Swapping residues in a nanobody against a Kribbella SseB-like protein

The surface this nanobody comes to cover is a patch of strands and loops on a type III secretion system SseB-like protein from Kribbella. All structures and effects described here are computed, and none has been checked by experiment.

Target sequence: MSEYLVAPMEEPDWVVSAEELAAALRERWPLARVGLGAVEGSSMLLEALIPLQPAPRELGVALSGTGQAVTLEPADLEAAAEFAVWFAGTLLPGRGIHLIEPGSMRSVEIVAGVSADEVRAGLT

Starting nanobody: EVQLVESGGGVVQPGGSLRLSCVASRIDYRLLLVAWYRQTPGNQRDWLATITSSGFTSYADSVKGRFTVSRDNAKNTVYLQMNSLRPEDTALYYCRDGMGDYWGQGTLVTVSS

Folding the sequences together gives this model.
């Protein structure tokens, strides 16, 4: 289990709405537990915990206070790659965004039409 | 080309504090994704903290609560504030740019009683 970031490499001109992200998360993962703006002492606009198969795999999601980055923790690489592709395609079509492993600084750009398998391969 | 330059290292007592700085050698090279690492002799570099272009941060468990990474975009500078320093924090500290995979030469931090 690791931590991943989904973030632009250059200064963005966009902000992801926490409300739109929450609705999209619930549609895609109906069992997700999603909290908006409620995290005490945190600058996060949204936090979510998504149970995955097989149990006990899970994906933690946190939208930054600026709405311009997402932390994935806990995460495995497969879940992080699937999330990054879905997130970019659903909420940021045509925008520059990367999946980043913070410890190694390895990253892959999420380009239009990229598959989760291609993203995962770019980080191994 | 681009080189990163760390500064702010030195000798401190246990429990002391230091602030490290990381800048790019070219004024027009914007630091976007930056991480701090440290290395002791004979060991691999250990990741400490990462800061994104939007200011989002991530920390290794070993430094959570003691170290803070921050940025000042007007100065194009990334900082590592190190508090409650311990002898085991003695190391050469590096910043790394994730966009171009550039490293600095490192700044030495020595914590000795």
């Amino acid at each position: 289990m690791s931590e991943y970031l989904v973030a632009p490499m250059e200064e963005p001109d966009w902000v992801v709405s926490a409300e739109e992200l929450a609705a999209a998360l619930r549609e895609r993962w109906p069992l997700a537990r999603v909290g908006l703006g409620a995290v005490e002492g945190s600058s996060m606009l949204l936090e979510a915990l998504i149970p995955l198969q097989p149990a006990p795999r899970e994906l933690g999601v946190a939208l930054s206070g600026t709405g311009q980055a997402v932390t994935l923790e806990p995460a495995d690489l497969e879940a992080a790659a699937e999330f990054a592709v879905w997130f970019a395609g659903t909420l940021l079509p045509g925008r520059g965004i990367h999946l980043i492993e913070p410890g190694s600084m390895r990253s892959v750009e999420i380009v239009a039409g990229v598959s989760a398998d291609e993203v995962r391969a770019g980080l191994t | 080309e681009v080189q990163l330059v760390e500064s702010g290292g030195g000798v401190v007592q246990p429990g002391g504090s230091l602030r490290l700085s990381c800048v790019a050698s070219r004024i027009d090279y914007r630091l976007l994704l930056v991480a701090w690492y440290r290395q002791t002799p004979g060991n691999q570099r250990d990741w400490l903290a990462t800061i994104t272009s939007s200011g989002f941060t991530s920390y290794a468990d070993s430094v959570k609560g003691r170290f803070t990474v921050s940025r000042d975009n007007a100065k194009n500078t990334v900082y590592l504030q190190m508090n409650s320093l311990r002898p085991e924090d003695t190391a050469l500290y590096y910043c790394r740019d994730g966009m171009g995979d550039y490293w600095g030469q490192g700044t030495l931090v020595t914590v000795s009683s």

Residues are numbered sequentially along each chain, without an antibody numbering scheme. Each variant is compared with the parent sequence, meaning the best design so far.

1. Problem: Is binding to the target preserved in the L32G variant, in CDR1? Solution: No, it is predicted to fall. Glycine removes a hydrophobic side chain and loosens the backbone. Neither the starting design nor this variant is placed reliably on the target, so contacts cannot explain the result.

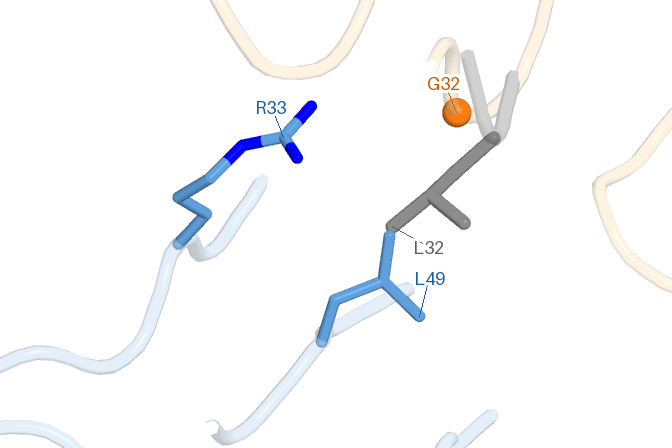
L32G near target Arg33 and Leu49, with the old binder laid onto the new pose, the old side chain gray, the new residue orange and target residues blue. In every panel, a dashed line is a polar contact in that particular model; only those that persist from model to model count as bonds in the text.

2. Problem: Compared with the parent sequence, does R96Y, in CDR3, improve binding? Solution: No, predicted binding declines. An aromatic ring replaces a flexible, positively charged side chain, but both poses are too uncertain to show why that matters.

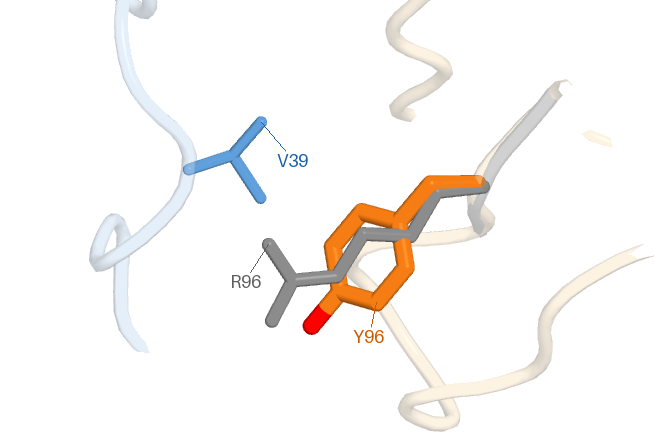
R96Y near target Val39, with the old binder laid onto the new pose.

3. Problem: Is L32F, in CDR1, a neutral change as far as binding goes? Solution: No, it is modelled as detrimental. A larger side chain fails to help here, just as removing one did. There is still no trustworthy pose to interpret.

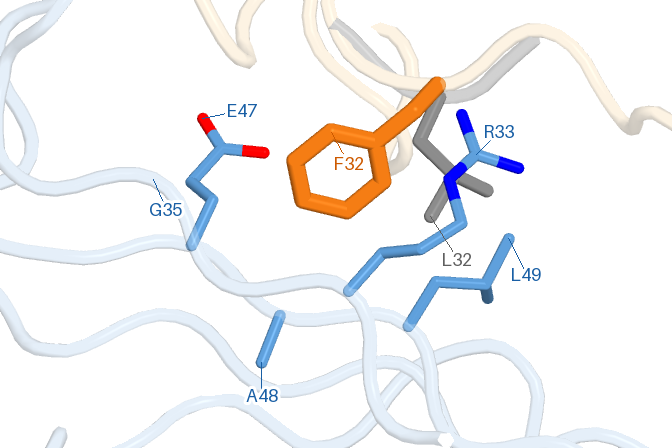
L32F near target Arg33, Glu47 and Leu49, with the old binder laid onto the new pose.

4. Problem: Is the T52V variant, in CDR2, a stronger binder than the parent sequence? Solution: Yes, it is predicted to be far stronger. A credible pose emerges, with the binder's Val52 resting against target Met9. Valine keeps threonine's shape but trades its hydroxyl for a methyl, which probably suits methionine's oily side chain. T52V joins the parent sequence.

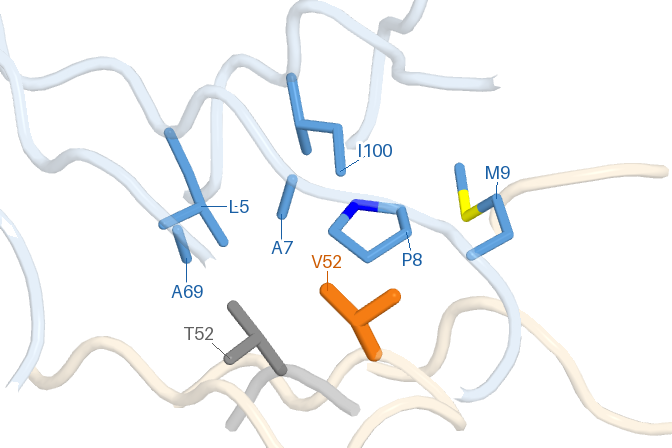
T52V among target Leu5, Ala7, Pro8, Met9, Ala69 and Ile100.

5. Problem: Hypothetically, would S53Q+S54G, in CDR2, make binding worse or better? Solution: Worse, by prediction. The binder's Ser54 hydrogen-bonds to the backbone of target Pro8 and Met9, whereas Gly54 bonds to Ser64 and Thr66. Gln53 lies against target Pro8, replacing a serine that grazed Met9. The pose shifts: binder Val52 leaves target Met9 for Ala7, Phe56 leaves Gln68 for Val70 and Thr71, and Thr50 loses Met105. Losing the serine anchor may be the cause, but the swaps cannot be separated.

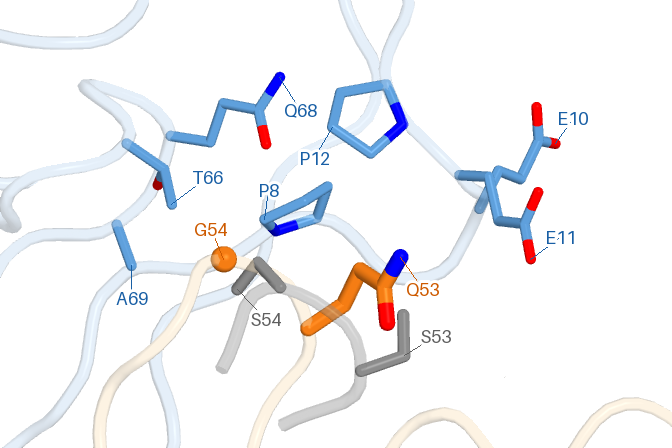
S53Q+S54G near target Pro8, Glu10, Thr66 and Gln68, with the old binder laid onto the new pose.

6. Problem: Does the L33V variant, in CDR1, hold on to the target more tightly? Solution: Seemingly not; its predicted grip loosens sharply. The binder's Leu33 nestles among target Met9, Ile100 and Met105, and with valine the pose becomes unreliable. A shorter side chain that branches next to the backbone probably cannot fill this hydrophobic patch.

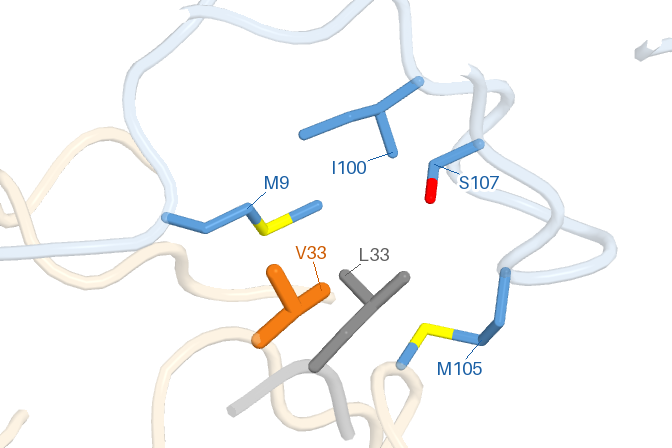
L33V beside target Met9, Ile100, Met105 and Ser107.

7. Problem: Is binding preserved in L32P+S53D, which alters CDR1 and CDR2? Solution: No, it is predicted to be greatly reduced. The binder's Leu32 leans on target Glu10, while Pro32 only brushes Met9. Asp53 keeps the serine's faint contact with Met9 and brings a negative charge near target Glu10. Proline's rigidity, charge repulsion or both could be responsible.

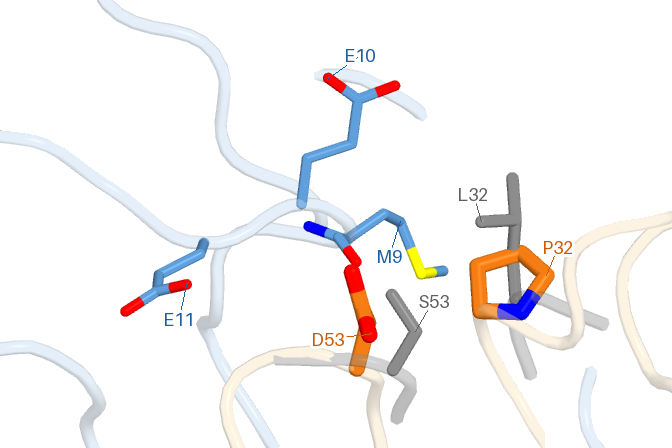
L32P+S53D beside target Met9, Glu10 and Glu11.

8. Problem: Compared with the parent sequence, does V34A+F56W, in CDR1 and CDR2, improve binding? Solution: No, computed binding declines. The binder's residue 34 only skims target Met105 in either form. Phe56 lies against target Ser64, Gln68 and Ala69; Trp56 keeps Ala69 but turns to Leu5 and Pro102 and hydrogen-bonds to Thr71. The larger ring may fit less well, or alanine may weaken the nanobody's own core.

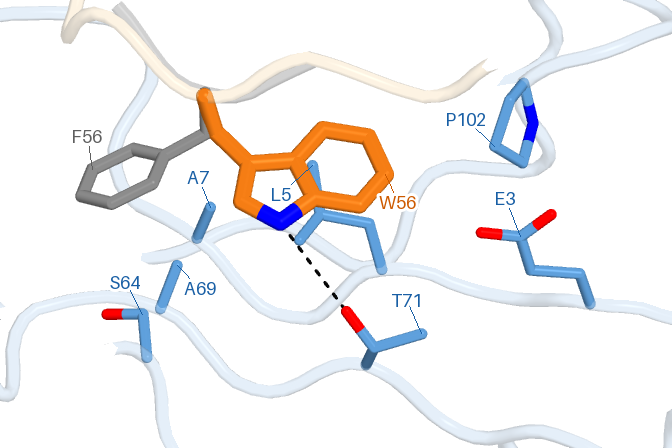
F56W among target Leu5, Ser64, Ala69, Thr71 and Pro102.

9. Problem: Is L32Y+L33I, in CDR1, a neutral change for binding? Solution: No, it is predicted to be highly detrimental. The binder's Tyr32 keeps leucine's contact with target Glu10 and adds a hydrogen bond to it, but Ile33 reaches Met9 and Met105 without Ile100. Binder Thr50 also loses target Met105, Ser54 loses Glu10, and Arg96 loses its bond to the Ser104 backbone. Isoleucine branches early, like valine, so shape at 33 is a plausible cause, though tyrosine may contribute.

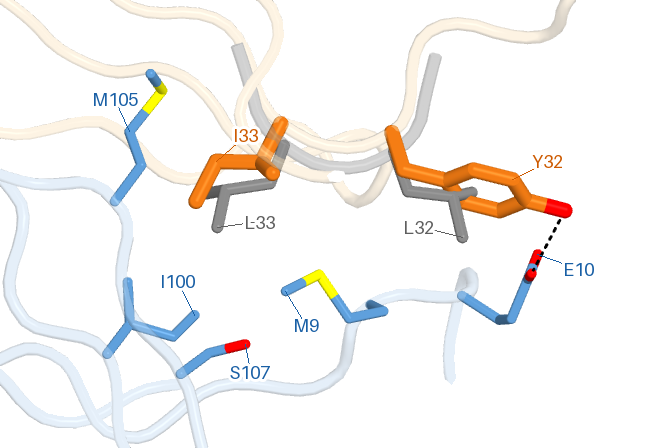
L32Y+L33I beside target Met9, Glu10, Ile100 and Met105.

10. Problem: Is the S54L variant, in CDR2, a stronger binder than the parent sequence? Solution: No, it is expected to be weaker. The binder's Leu54 settles against target Glu11 and Pro12, giving up serine's hydrogen bonds to Pro8 and Met9. Binder Leu32 also loses target Glu10, and Val52 loses Met9. A small hydroxyl side chain apparently holds this loop in register better than hydrophobic bulk does.

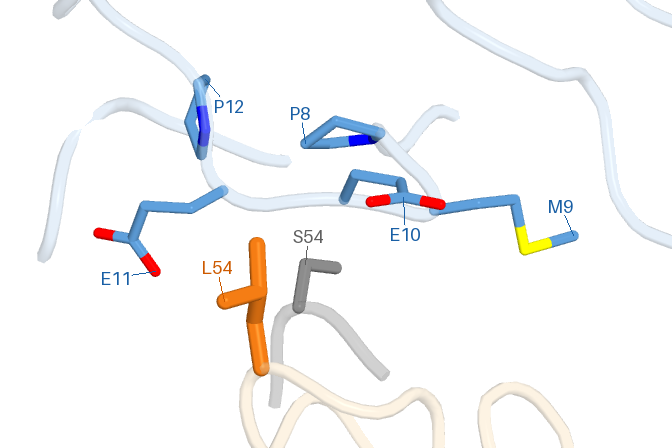
S54L along the target stretch from Pro8 to Pro12.

11. Problem: Hypothetically, would F56Y, in CDR2, make binding worse or better? Solution: Worse, the prediction says. The binder's Tyr56 keeps the ring contacts with target Ser64, Gln68 and Ala69 and adds hydrogen bonds to Thr66 and Gln68. However, binder Leu32 and Ser54 both lose their packing with target Glu10. The new bonds may not repay that loss and the cost of stripping water from a hydroxyl.

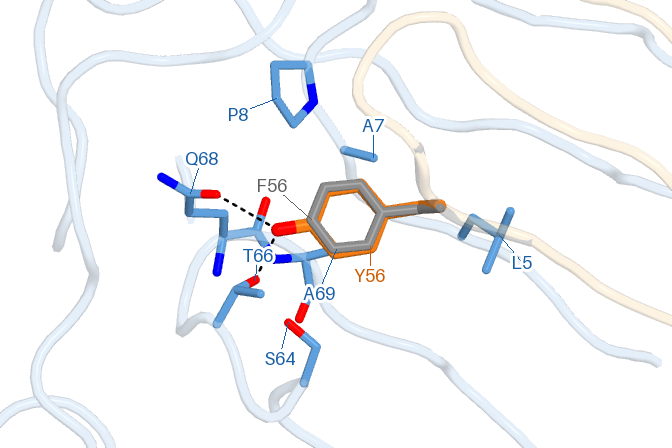
F56Y near target Ser64, Thr66, Gln68 and Ala69.

12. Problem: Does V34P+V52I, in CDR1 and CDR2, hold on to the target more tightly? Solution: Seemingly not; its modelled grip is far looser. In the parent sequence, Val34 grazes target Met105 and Val52 meets Met9, but the variant has no dependable pose. Proline could distort the backbone beside the binder's Leu33, and isoleucine could crowd position 52. Neither is tested alone.

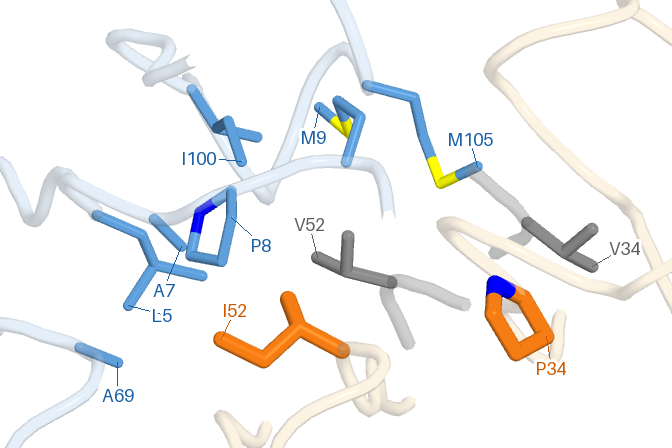
V34P+V52I near target Met9, Ala69, Ile100 and Met105.

13. Problem: Is binding preserved in the V52F variant, in CDR2? Solution: No, it is predicted to drop steeply. The binder's Val52 fits against target Met9, whereas phenylalanine leaves the placement uncertain. Together with the threonine and isoleucine results, this suggests a tight space that suits a small nonpolar side chain.

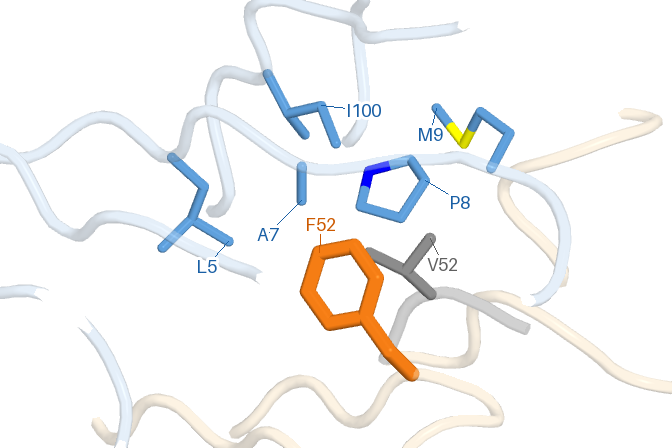
V52F among target Leu5, Ala7, Pro8, Met9 and Ile100.

14. Problem: Compared with the parent sequence, does L32I, in CDR1, improve binding? Solution: Yes, predicted binding improves. The binder's Leu32 lies against target Glu10, while Ile32 turns to Met9, probably a better partner for a hydrocarbon side chain. The gain comes even though binder Met99 loses target Met9 and binder Asp61 approaches the like-charged target Glu73. L32I is carried forward.

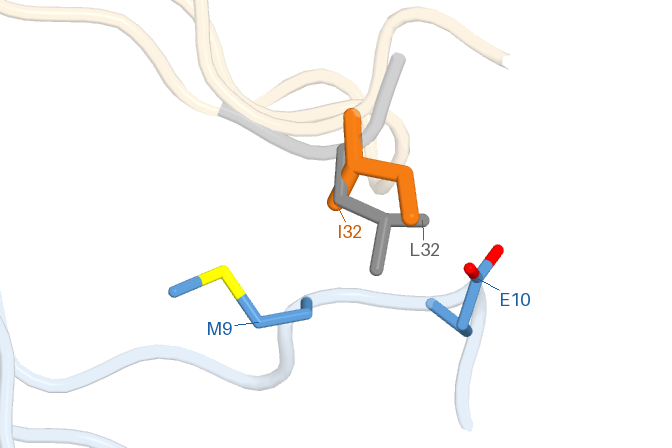
L32I beside target Met9 and Glu10.

15. Problem: Is D97Y, in CDR3, a neutral change for binding? Solution: No, it is computed to be severely detrimental. The binder's residue 97 makes only glancing contact with target Met105 in either form, so contacts do not explain the drop. Aspartate may help to shape CDR3.

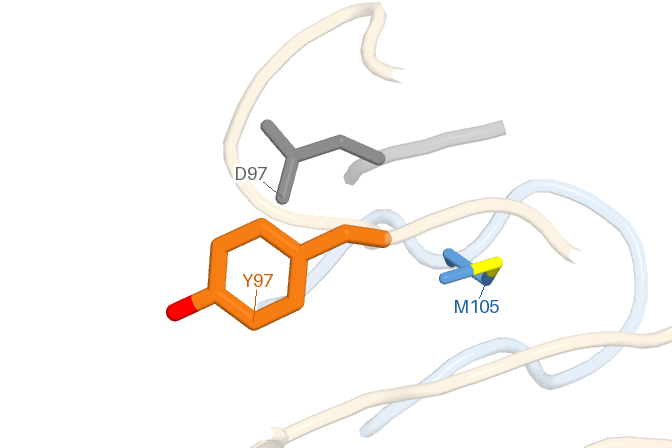
D97Y beside target Met105.

16. Problem: Is S53G+S58A, in CDR2, a stronger binder than the parent sequence? Solution: Yes, it is predicted to be stronger. The binder's Ser53, which now hydrogen-bonds to the target Met9 backbone, becomes a glycine that bonds there through its own backbone. Ala58 gives up serine's bond to target Glu3 but stays against Pro102, and binder Val52 gains target Ile100. Glycine may let the loop settle closer, and alanine may suit the nonpolar proline ring, but neither can claim the gain alone. Both swaps are kept.

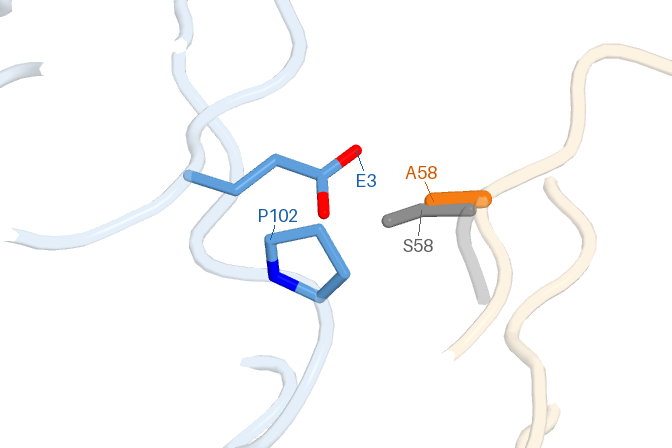
S58A beside target Glu3 and Pro102.

The best design overall is L32I+T52V+S53G+S58A. It has a confidently modelled interface and is predicted to bind far better than the start.

Final nanobody: EVQLVESGGGVVQPGGSLRLSCVASRIDYRLILVAWYRQTPGNQRDWLATIVGSGFTAYADSVKGRFTVSRDNAKNTVYLQMNSLRPEDTALYYCRDGMGDYWGQGTLVTVSS

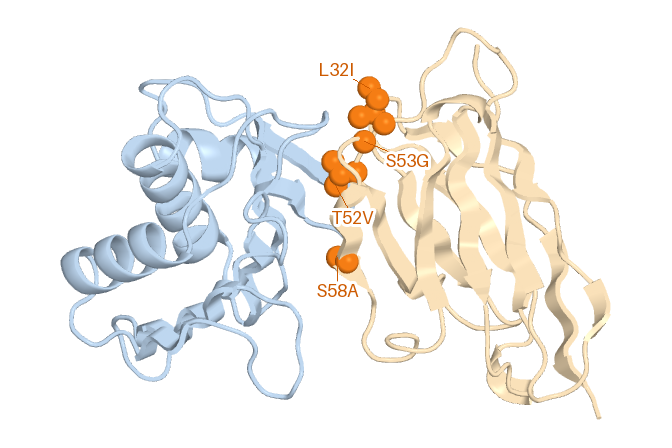
The whole final complex, with the target pale blue, the binder pale orange and the side chains that differ from the start as orange spheres.

What does this target want from a binder? The predictions favor closely fitted aliphatic side chains over its Met9, Ile100 and Met105: isoleucine at binder position 32, leucine at 33 and valine at 52. They favor Gly53 and Ser54 for hydrogen bonds to the target backbone at Pro8 and Met9, a plain phenylalanine ring at 56 against target Pro8, Ser64, Thr66, Gln68 and Ala69, and a small residue at 58 against Pro102. The support for Gly53 and Ala58 applies only to the pair.

In the final model, binder Tyr37, Trp47, Thr50 and Arg96 also hydrogen-bond to the target backbone from Pro102 to Ser104, and Ala35 rests against Met105. Of these, only Arg96 is varied, and only while the pose is uncertain.

The predictions argue against valine at 33, a polar or bulky residue at 52, leucine at 54, and tyrosine at 56 or 97. Isoleucine at 33, prolines in CDR1 and an acid near target Glu10 are suspect, though tried only alongside other swaps. An added hydrogen bond is not enough by itself: the modelled gains come with small changes that improve or preserve the fit around target Met9.